Our target was a bacterial transcriptional regulator of the XRE family.

Its sequence: MMETVSFNDFKKEALNDPEVRKEYETLKPDYELRKRLIELRLQAGLTQEELAKRLHTQKSNISRIENVNTKNSPRLSTIEDYARAVGYNIKIDFIPTS

The starting antibody Fv, numbered sequentially along each chain: VH: QVQLQESGPGLVKPSETLSLTCTVSGFEVDDLAIHWVRQAPGKGLEWLGVIFAFGSTYYNTPFTSRLTISVDTSKNQFSLKLSSVTAADTAVYYCARFTIFEENHWGQGTLVTVSS VL: EIVLTQSPDFQSVTPKEKVTITCRASQSVGNKLHWYQQKPDQSPKLLIKHASELVSGIPSRFSGSGSGTDFTLTINSLEAEDAATYYCQQLQGFIVTFGQGTKLEIK

Predicted starting complex, target first:
Amino acid sequence: MMETVSFNDFKKEALNDPEVRKEYETLKPDYELRKRLIELRLQAGLTQEELAKRLHTQKSNISRIENVNTKNSPRLSTIEDYARAVGYNIKIDFIPTS
Amino acid sequence: QVQLQESGPGLVKPSETLSLTCTVSGFEVDDLAIHWVRQAPGKGLEWLGVIFAFGSTYYNTPFTSRLTISVDTSKNQFSLKLSSVTAADTAVYYCARFTIFEENHWGQGTLVTVSS
Amino acid sequence: EIVLTQSPDFQSVTPKEKVTITCRASQSVGNKLHWYQQKPDQSPKLLIKHASELVSGIPSRFSGSGSGTDFTLTINSLEAEDAATYYCQQLQGFIVTFGQGTKLEIK
Repeated sequence: MMETVSFNDFKKEALNDPEVRKEYETLKPDYELRKRLIELRLQAGLTQEELAKRLHTQKSNISRIENVNTKNSPRLSTIEDYARAVGYNIKIDFIPTS
Repeated sequence: QVQLQESGPGLVKPSETLSLTCTVSGFEVDDLAIHWVRQAPGKGLEWLGVIFAFGSTYYNTPFTSRLTISVDTSKNQFSLKLSSVTAADTAVYYCARFTIFEENHWGQGTLVTVSS
Repeated sequence: EIVLTQSPDFQSVTPKEKVTITCRASQSVGNKLHWYQQKPDQSPKLLIKHASELVSGIPSRFSGSGSGTDFTLTINSLEAEDAATYYCQQLQGFIVTFGQGTKLEIK
């Protein structure tokens, strides 16, 4: 049986294993970004299809951008376009590594 | 048309858990963010929190230790649980949808009284 | 956390007069400030969205103005049916805040 590990399951495993914890910390920013993009769209009151029309793209492209289980990161320009279409501008902050 | 309807027991004893349900009709719950707001008798509106249909939540700070908001997409239902209630939790409880580009919707509200 | 402070808390007014209610945000909310009317035993009703946009079906005697931190709801020529409690709301992102409310009564 082939199964993808949910991010919550991955987080739980990271609490028990230093190597998994390191991998979790690397992937967390991408997961949080995609989750935030979905939240912004839902708060805007838009379906994936409606957002796709605003961006002159297909619903499947929105679905791919929002997929929290994919390893492919969207381009920064794609994120900027998405954000503006749902009523936001992007602000980027950098925090020191620990 | 999105319609929101709150339901729950109406009376809850102190120290117990208040449980409410918001049933959504006229729209697919997968595309919703649902807010909970309450209003004590004679008082103003107090925002409790929001849940997105995929389960992400944000709570008003005073309630973070006692409040759980959840969703059951198979039943088109959103739920609120508030633990360890006191008389101060007596209020009309609303579920609501607030959006940037679309219409806002409120349920009719349901009164919950906390009394021995 | 953004705090919204309304003024006044209560006002007793004569019909046909102009009424002004203010809302001050503790930090800028841009134009993401909305006004509600609530009558006894009813759910809140949206009057103005995005500081100044009158909602369809709301009488034109209602208007809103302001941006950033200072906002105003105006009722030009008060009607008896406008006796209610009015709330401002900010909806900038996922966290919502309401003002404490302003109760209008008819003299």

The site comprised a target helix around K35 to A44, the following loop from G45 to T47, R54, and the stretch from A85 to Y88. Every structure and binding outcome here was computed, not measured.

## Variant 1

We began with heavy-chain Y58→T + E102→W, a poorer predicted binder than the start. Y58 had lain against target E39 and hydrogen-bonded to it, while E102 had rested on target G45. The variant could not be placed reliably. Threonine may have fallen short, or tryptophan crowded the loop.

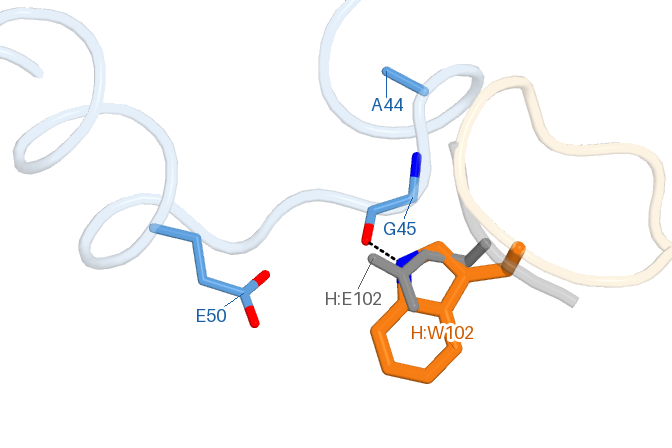
Heavy-chain E102→W near target A44, G45 and E50, with the old side chain gray, the new one orange and the target blue. These views use one predicted model apiece and draw its polar contacts as dashes; the discussion ignores those that don't recur across predictions.

## Variant 2

Heavy-chain A53→V + F101→Q also gave a poorer predicted binder. A53 had lacked a steady partner, but F101 had made a backbone hydrogen bond with target A44 and nestled against A44, L46, R54 and V86. No dependable pose emerged; polar glutamine plausibly suited that largely nonpolar patch less well.

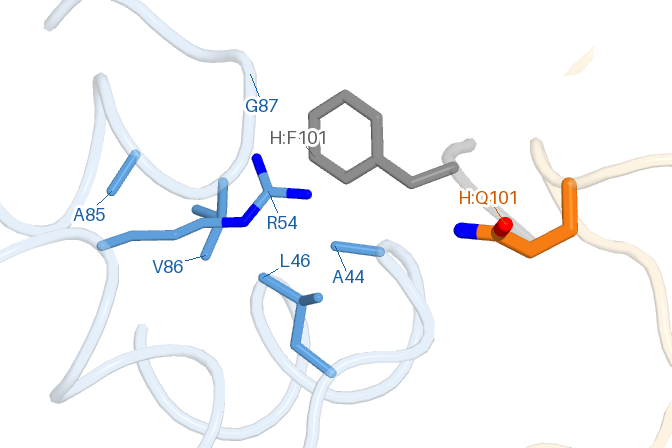
Heavy-chain F101→Q, overlaid on the earlier pose, near target A44, L46, R54 and V86.

## Variant 3

With heavy-chain L32→Q + T99→D, we got a far poorer predicted binder. L32 had grazed target L42, and T99 had sat against target G45. The new arrangement was uncertain, though burying a charge against glycine could have been costly.

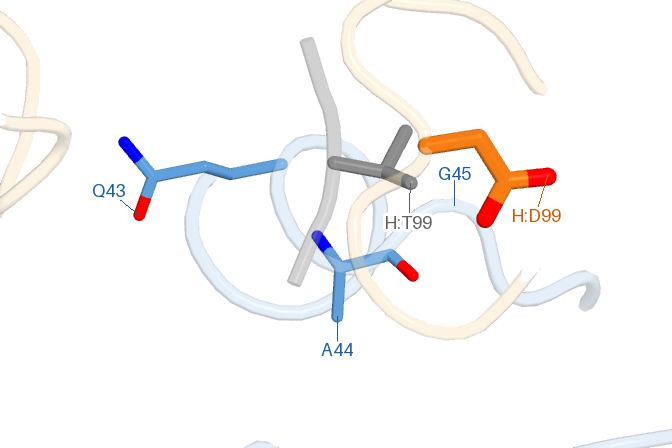
Heavy-chain T99→D beside target Q43, A44 and G45.

## Variant 4

Heavy-chain E102→D + light-chain G93→Y made a better predicted binder and became the incumbent. The shorter acid kept its contact with target G45. Light-chain G93 had hydrogen-bonded through its backbone to target Y88, whereas tyrosine packed against that residue. Added aromatic surface may have helped, but neither replacement was tested alone.

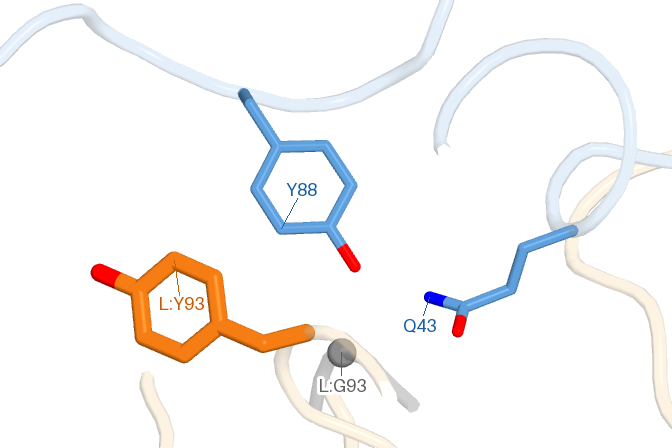
Light-chain G93→Y with target Q43 and Y88.

## Variant 5

Next came heavy-chain F52→H + F101→D, a poorer predicted binder than the new incumbent. F52 had touched target E39 and L42; histidine kept only L42. Aspartate traded the contacts of F101 for a salt bridge with target R54, but approached the like-charged E50. The antibody shifted, and heavy-chain S56 and Y58 lost their hydrogen bonds to E39. Apparently the salt bridge could not compensate.

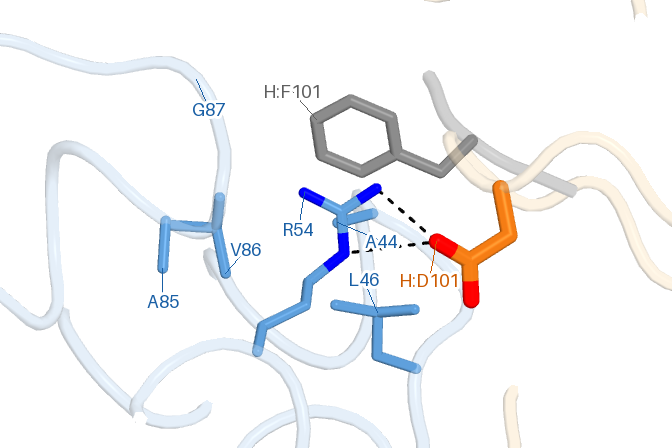
Heavy-chain F101→D among target A44, L46, R54 and V86.

## Variant 6

Heavy-chain F52→R + F101→Y was a far poorer predicted binder, and its position on the target was unresolved. Arginine put a charge where a ring had met target E39 and L42, and tyrosine added a hydroxyl to the ring that had met L46 and V86. Either might have disrupted the fit.

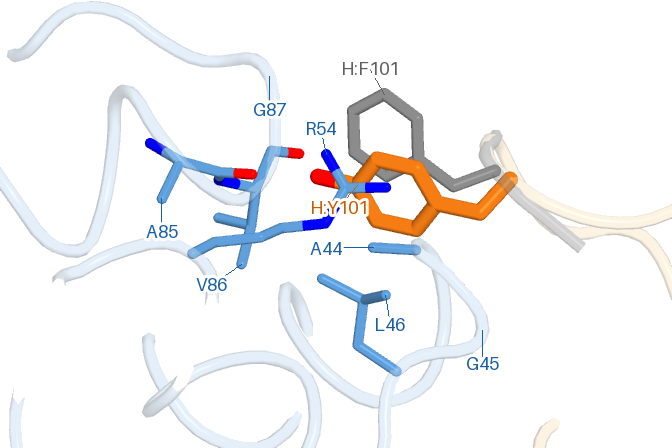
Heavy-chain F101→Y, overlaid on the earlier pose, near target L46, R54 and V86.

## Variant 7

Pairing heavy-chain F52→H + I100→Y produced a poorer predicted binder. I100 had touched target A44 and bonded backbone to backbone with Q43, while F52 had covered E39 and L42. Without a trustworthy pose, the cause remained open.

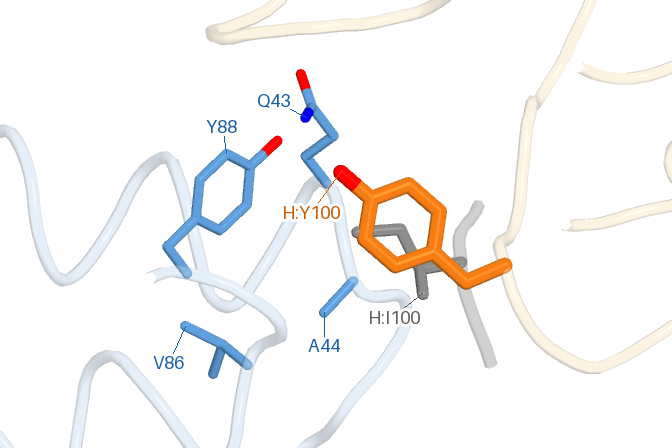
Heavy-chain I100→Y, overlaid on the earlier pose, near target Q43, A44 and Y88.

## Variant 8

Light-chain K32→R + L91→F yielded a better predicted binder, and both replacements were carried forward. Arginine preserved lysine's hydrogen bond to the backbone of target G87, and phenylalanine, like leucine, leaned on target Q43. Heavy-chain F101 also reached G87 now, suggesting a snugger fit of the same interface.

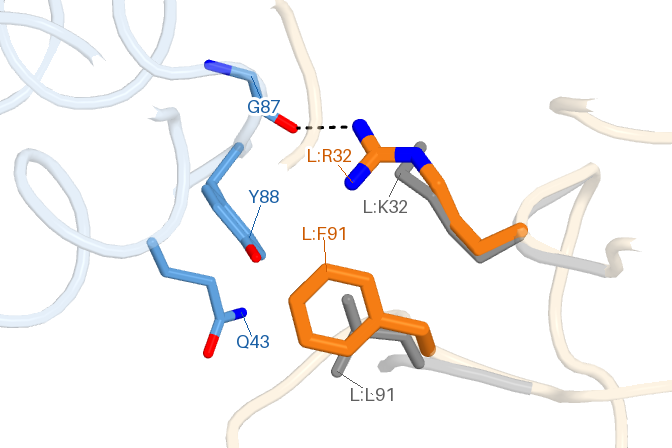
Light-chain K32→R + L91→F near target Q43, G87 and Y88, with the old binder overlaid on the new pose.

## Variant 9

Against that incumbent, heavy-chain D30→Y + F101→P was a far poorer predicted binder. Position 30 went from brushing target L42 to brushing I38. Proline merely skimmed target E50, and the pose moved. It lacked both an aromatic ring and a backbone NH, which could explain the lost packing and the lost bond to target A44.

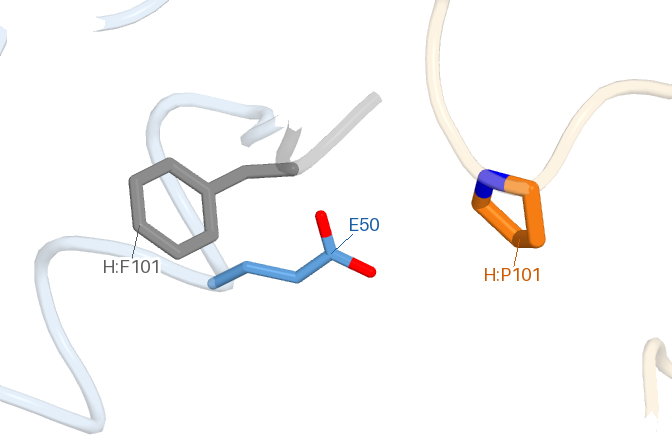
Heavy-chain F101→P near target E50, with the old binder overlaid on the new pose.

## Variant 10

Heavy-chain F101→G + light-chain F91→N came out a poorer predicted binder. Glycine gave up the ring's packing and bonded to the backbone of target G45 instead of A44. Asparagine exchanged packing on target Q43 for hydrogen bonds. The antibody slid, taking heavy-chain F54 off target E39 and L42, so the new contacts seemingly did not repay the losses.

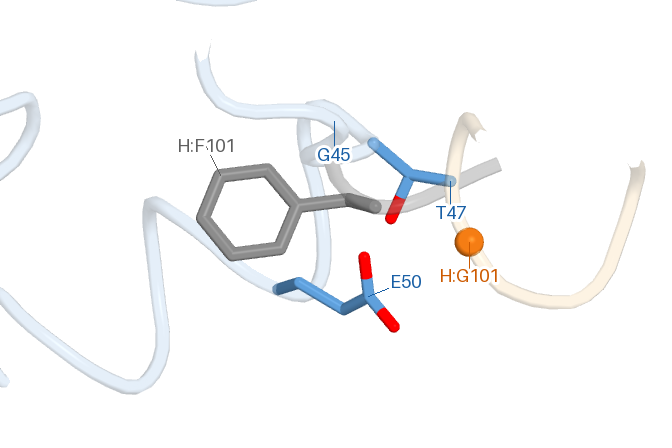
Heavy-chain F101→G near target G45, T47 and E50, with the old binder overlaid on the new pose.

## Variant 11

Heavy-chain S56→R + I100→Y left us with a poorer predicted binder. Serine's hydrogen bond to target E39 gave way to salt bridges with E32 and E39. Tyrosine kept isoleucine's contacts and added a hydrogen bond to target Y88. Why didn't that pay? Arginine also sat near target R36, so repulsion was possible, but the contacts offered no clear answer.

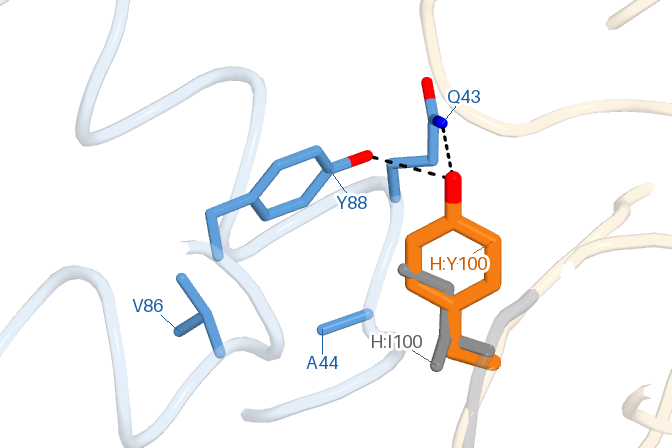
Heavy-chain I100→Y beside target Q43, A44, V86 and Y88.

## Variant 12

Heavy-chain L32→Y + light-chain R32→S gave a far poorer predicted binder, with no reliable placement. Leucine had only skirted target L42, while arginine had bonded to the backbone of target G87. Serine was probably too short for that bond, although tyrosine's bulk may also have mattered.

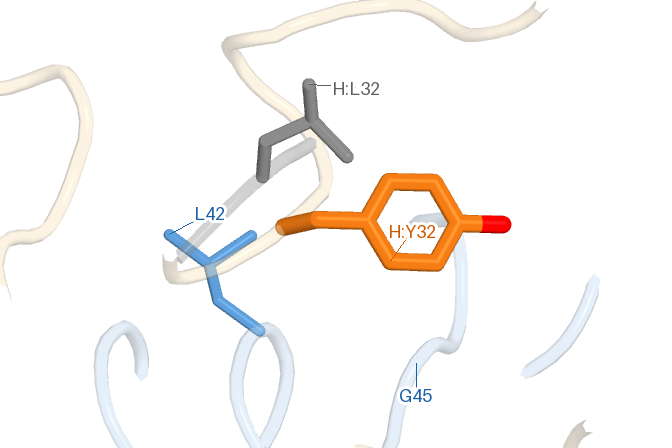
Heavy-chain L32→Y near target L42 and G45.

## Variant 13

Heavy-chain F54→I + light-chain F91→Q was a better predicted binder and took over as incumbent. F54 had covered target I38, E39 and L42, while isoleucine held only I38. Glutamine scarcely reached target Q43, where phenylalanine had packed, and light-chain Y93 lost a backbone hydrogen bond to Q43. These thinner contacts did not explain the gain.

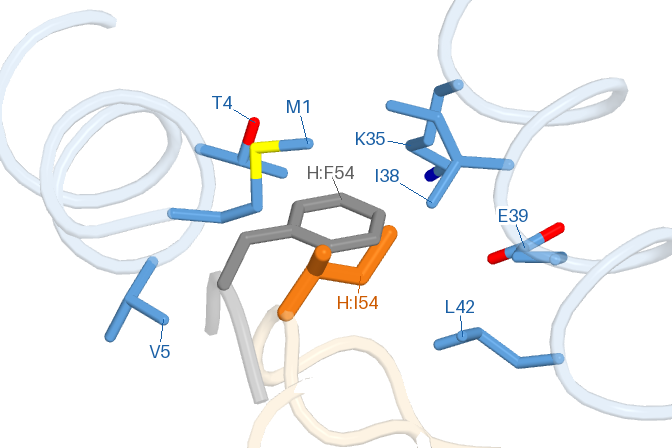
Heavy-chain F54→I with target K35, I38, E39 and L42.

## Variant 14

From there, heavy-chain F52→T + light-chain R32→K made a far poorer predicted binder. Threonine left target E39 and hardly met L42, and lysine brushed target G87 without arginine's hydrogen bond. The pose changed, separating heavy-chain S56 and Y58 from E39. Lysine had made the G87 bond in earlier designs, so the missing ring seemed the likelier cause.

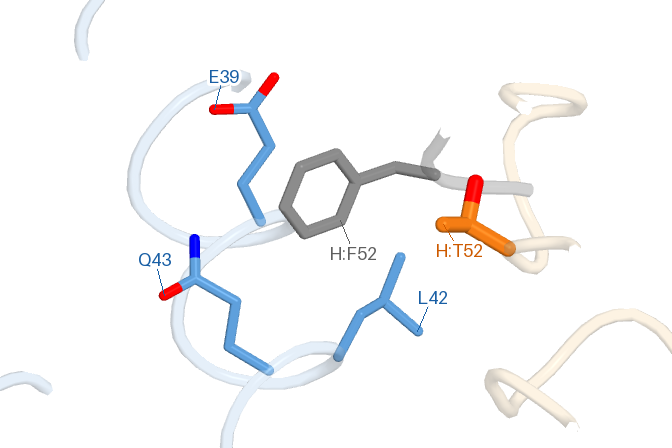
Heavy-chain F52→T beside target E39, L42 and Q43.

## Variant 15

Heavy-chain R97→S + light-chain R32→L was likewise a far poorer predicted binder. R97 had grazed target G45 and R32 had bonded to G87; neither new residue found a steady partner. The backbone bonds from heavy-chain I100 and F101 to target Q43 and A44 also vanished, suggesting that one or both arginines had helped position CDR-H3.

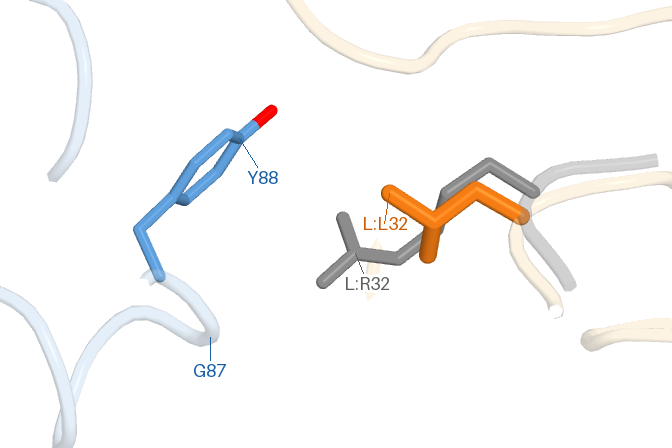
Light-chain R32→L near target G87 and Y88.

## What the predictions favored

Variant 13 ranked highest, a far better predicted binder than the start, with a confidently modelled interface. It carried heavy-chain F54→I + E102→D and light-chain K32→R + L91→Q + G93→Y.

Its sequence: VH: QVQLQESGPGLVKPSETLSLTCTVSGFEVDDLAIHWVRQAPGKGLEWLGVIFAIGSTYYNTPFTSRLTISVDTSKNQFSLKLSSVTAADTAVYYCARFTIFDENHWGQGTLVTVSS VL: EIVLTQSPDFQSVTPKEKVTITCRASQSVGNRLHWYQQKPDQSPKLLIKHASELVSGIPSRFSGSGSGTDFTLTINSLEAEDAATYYCQQQQYFIVTFGQGTKLEIK

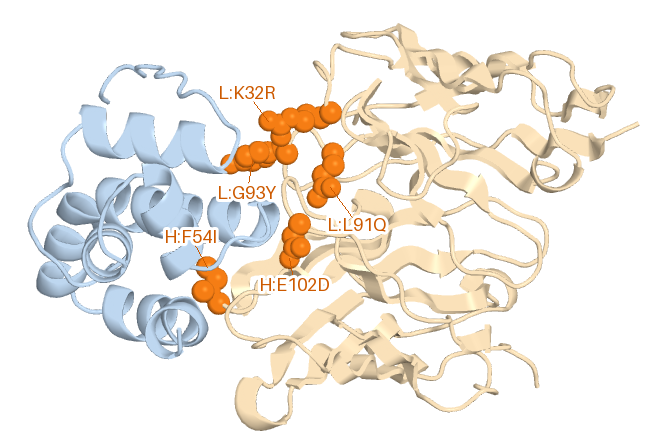
The final complex, with the target pale blue, the binder pale orange and the side chains that differed from the start as orange spheres.

So what did this target want? Replacements came in pairs, so individual preferences remained inferences. On the heavy chain, the predictions favored phenylalanine at 101 against the patch around target L46 and V86, with backbone bonds from positions 100 and 101 to Q43 and A44. They also favored phenylalanine at 52 over target L42, neutral hydrogen-bond donors at 56 and 58 facing E39, and isoleucine at 54 against I38. Heavy-chain D31, never varied, paired with target R41.

On the light chain, they favored arginine at 32 reaching the backbone of target G87, and tyrosine at 93 against R36 and Y88, beside the unchanged F94 on the target helix.

The changes to avoid, by these predictions, were swapping out heavy-chain F52 or F101, shortening light-chain R32, and gaining a salt bridge at the price of a nearby like charge.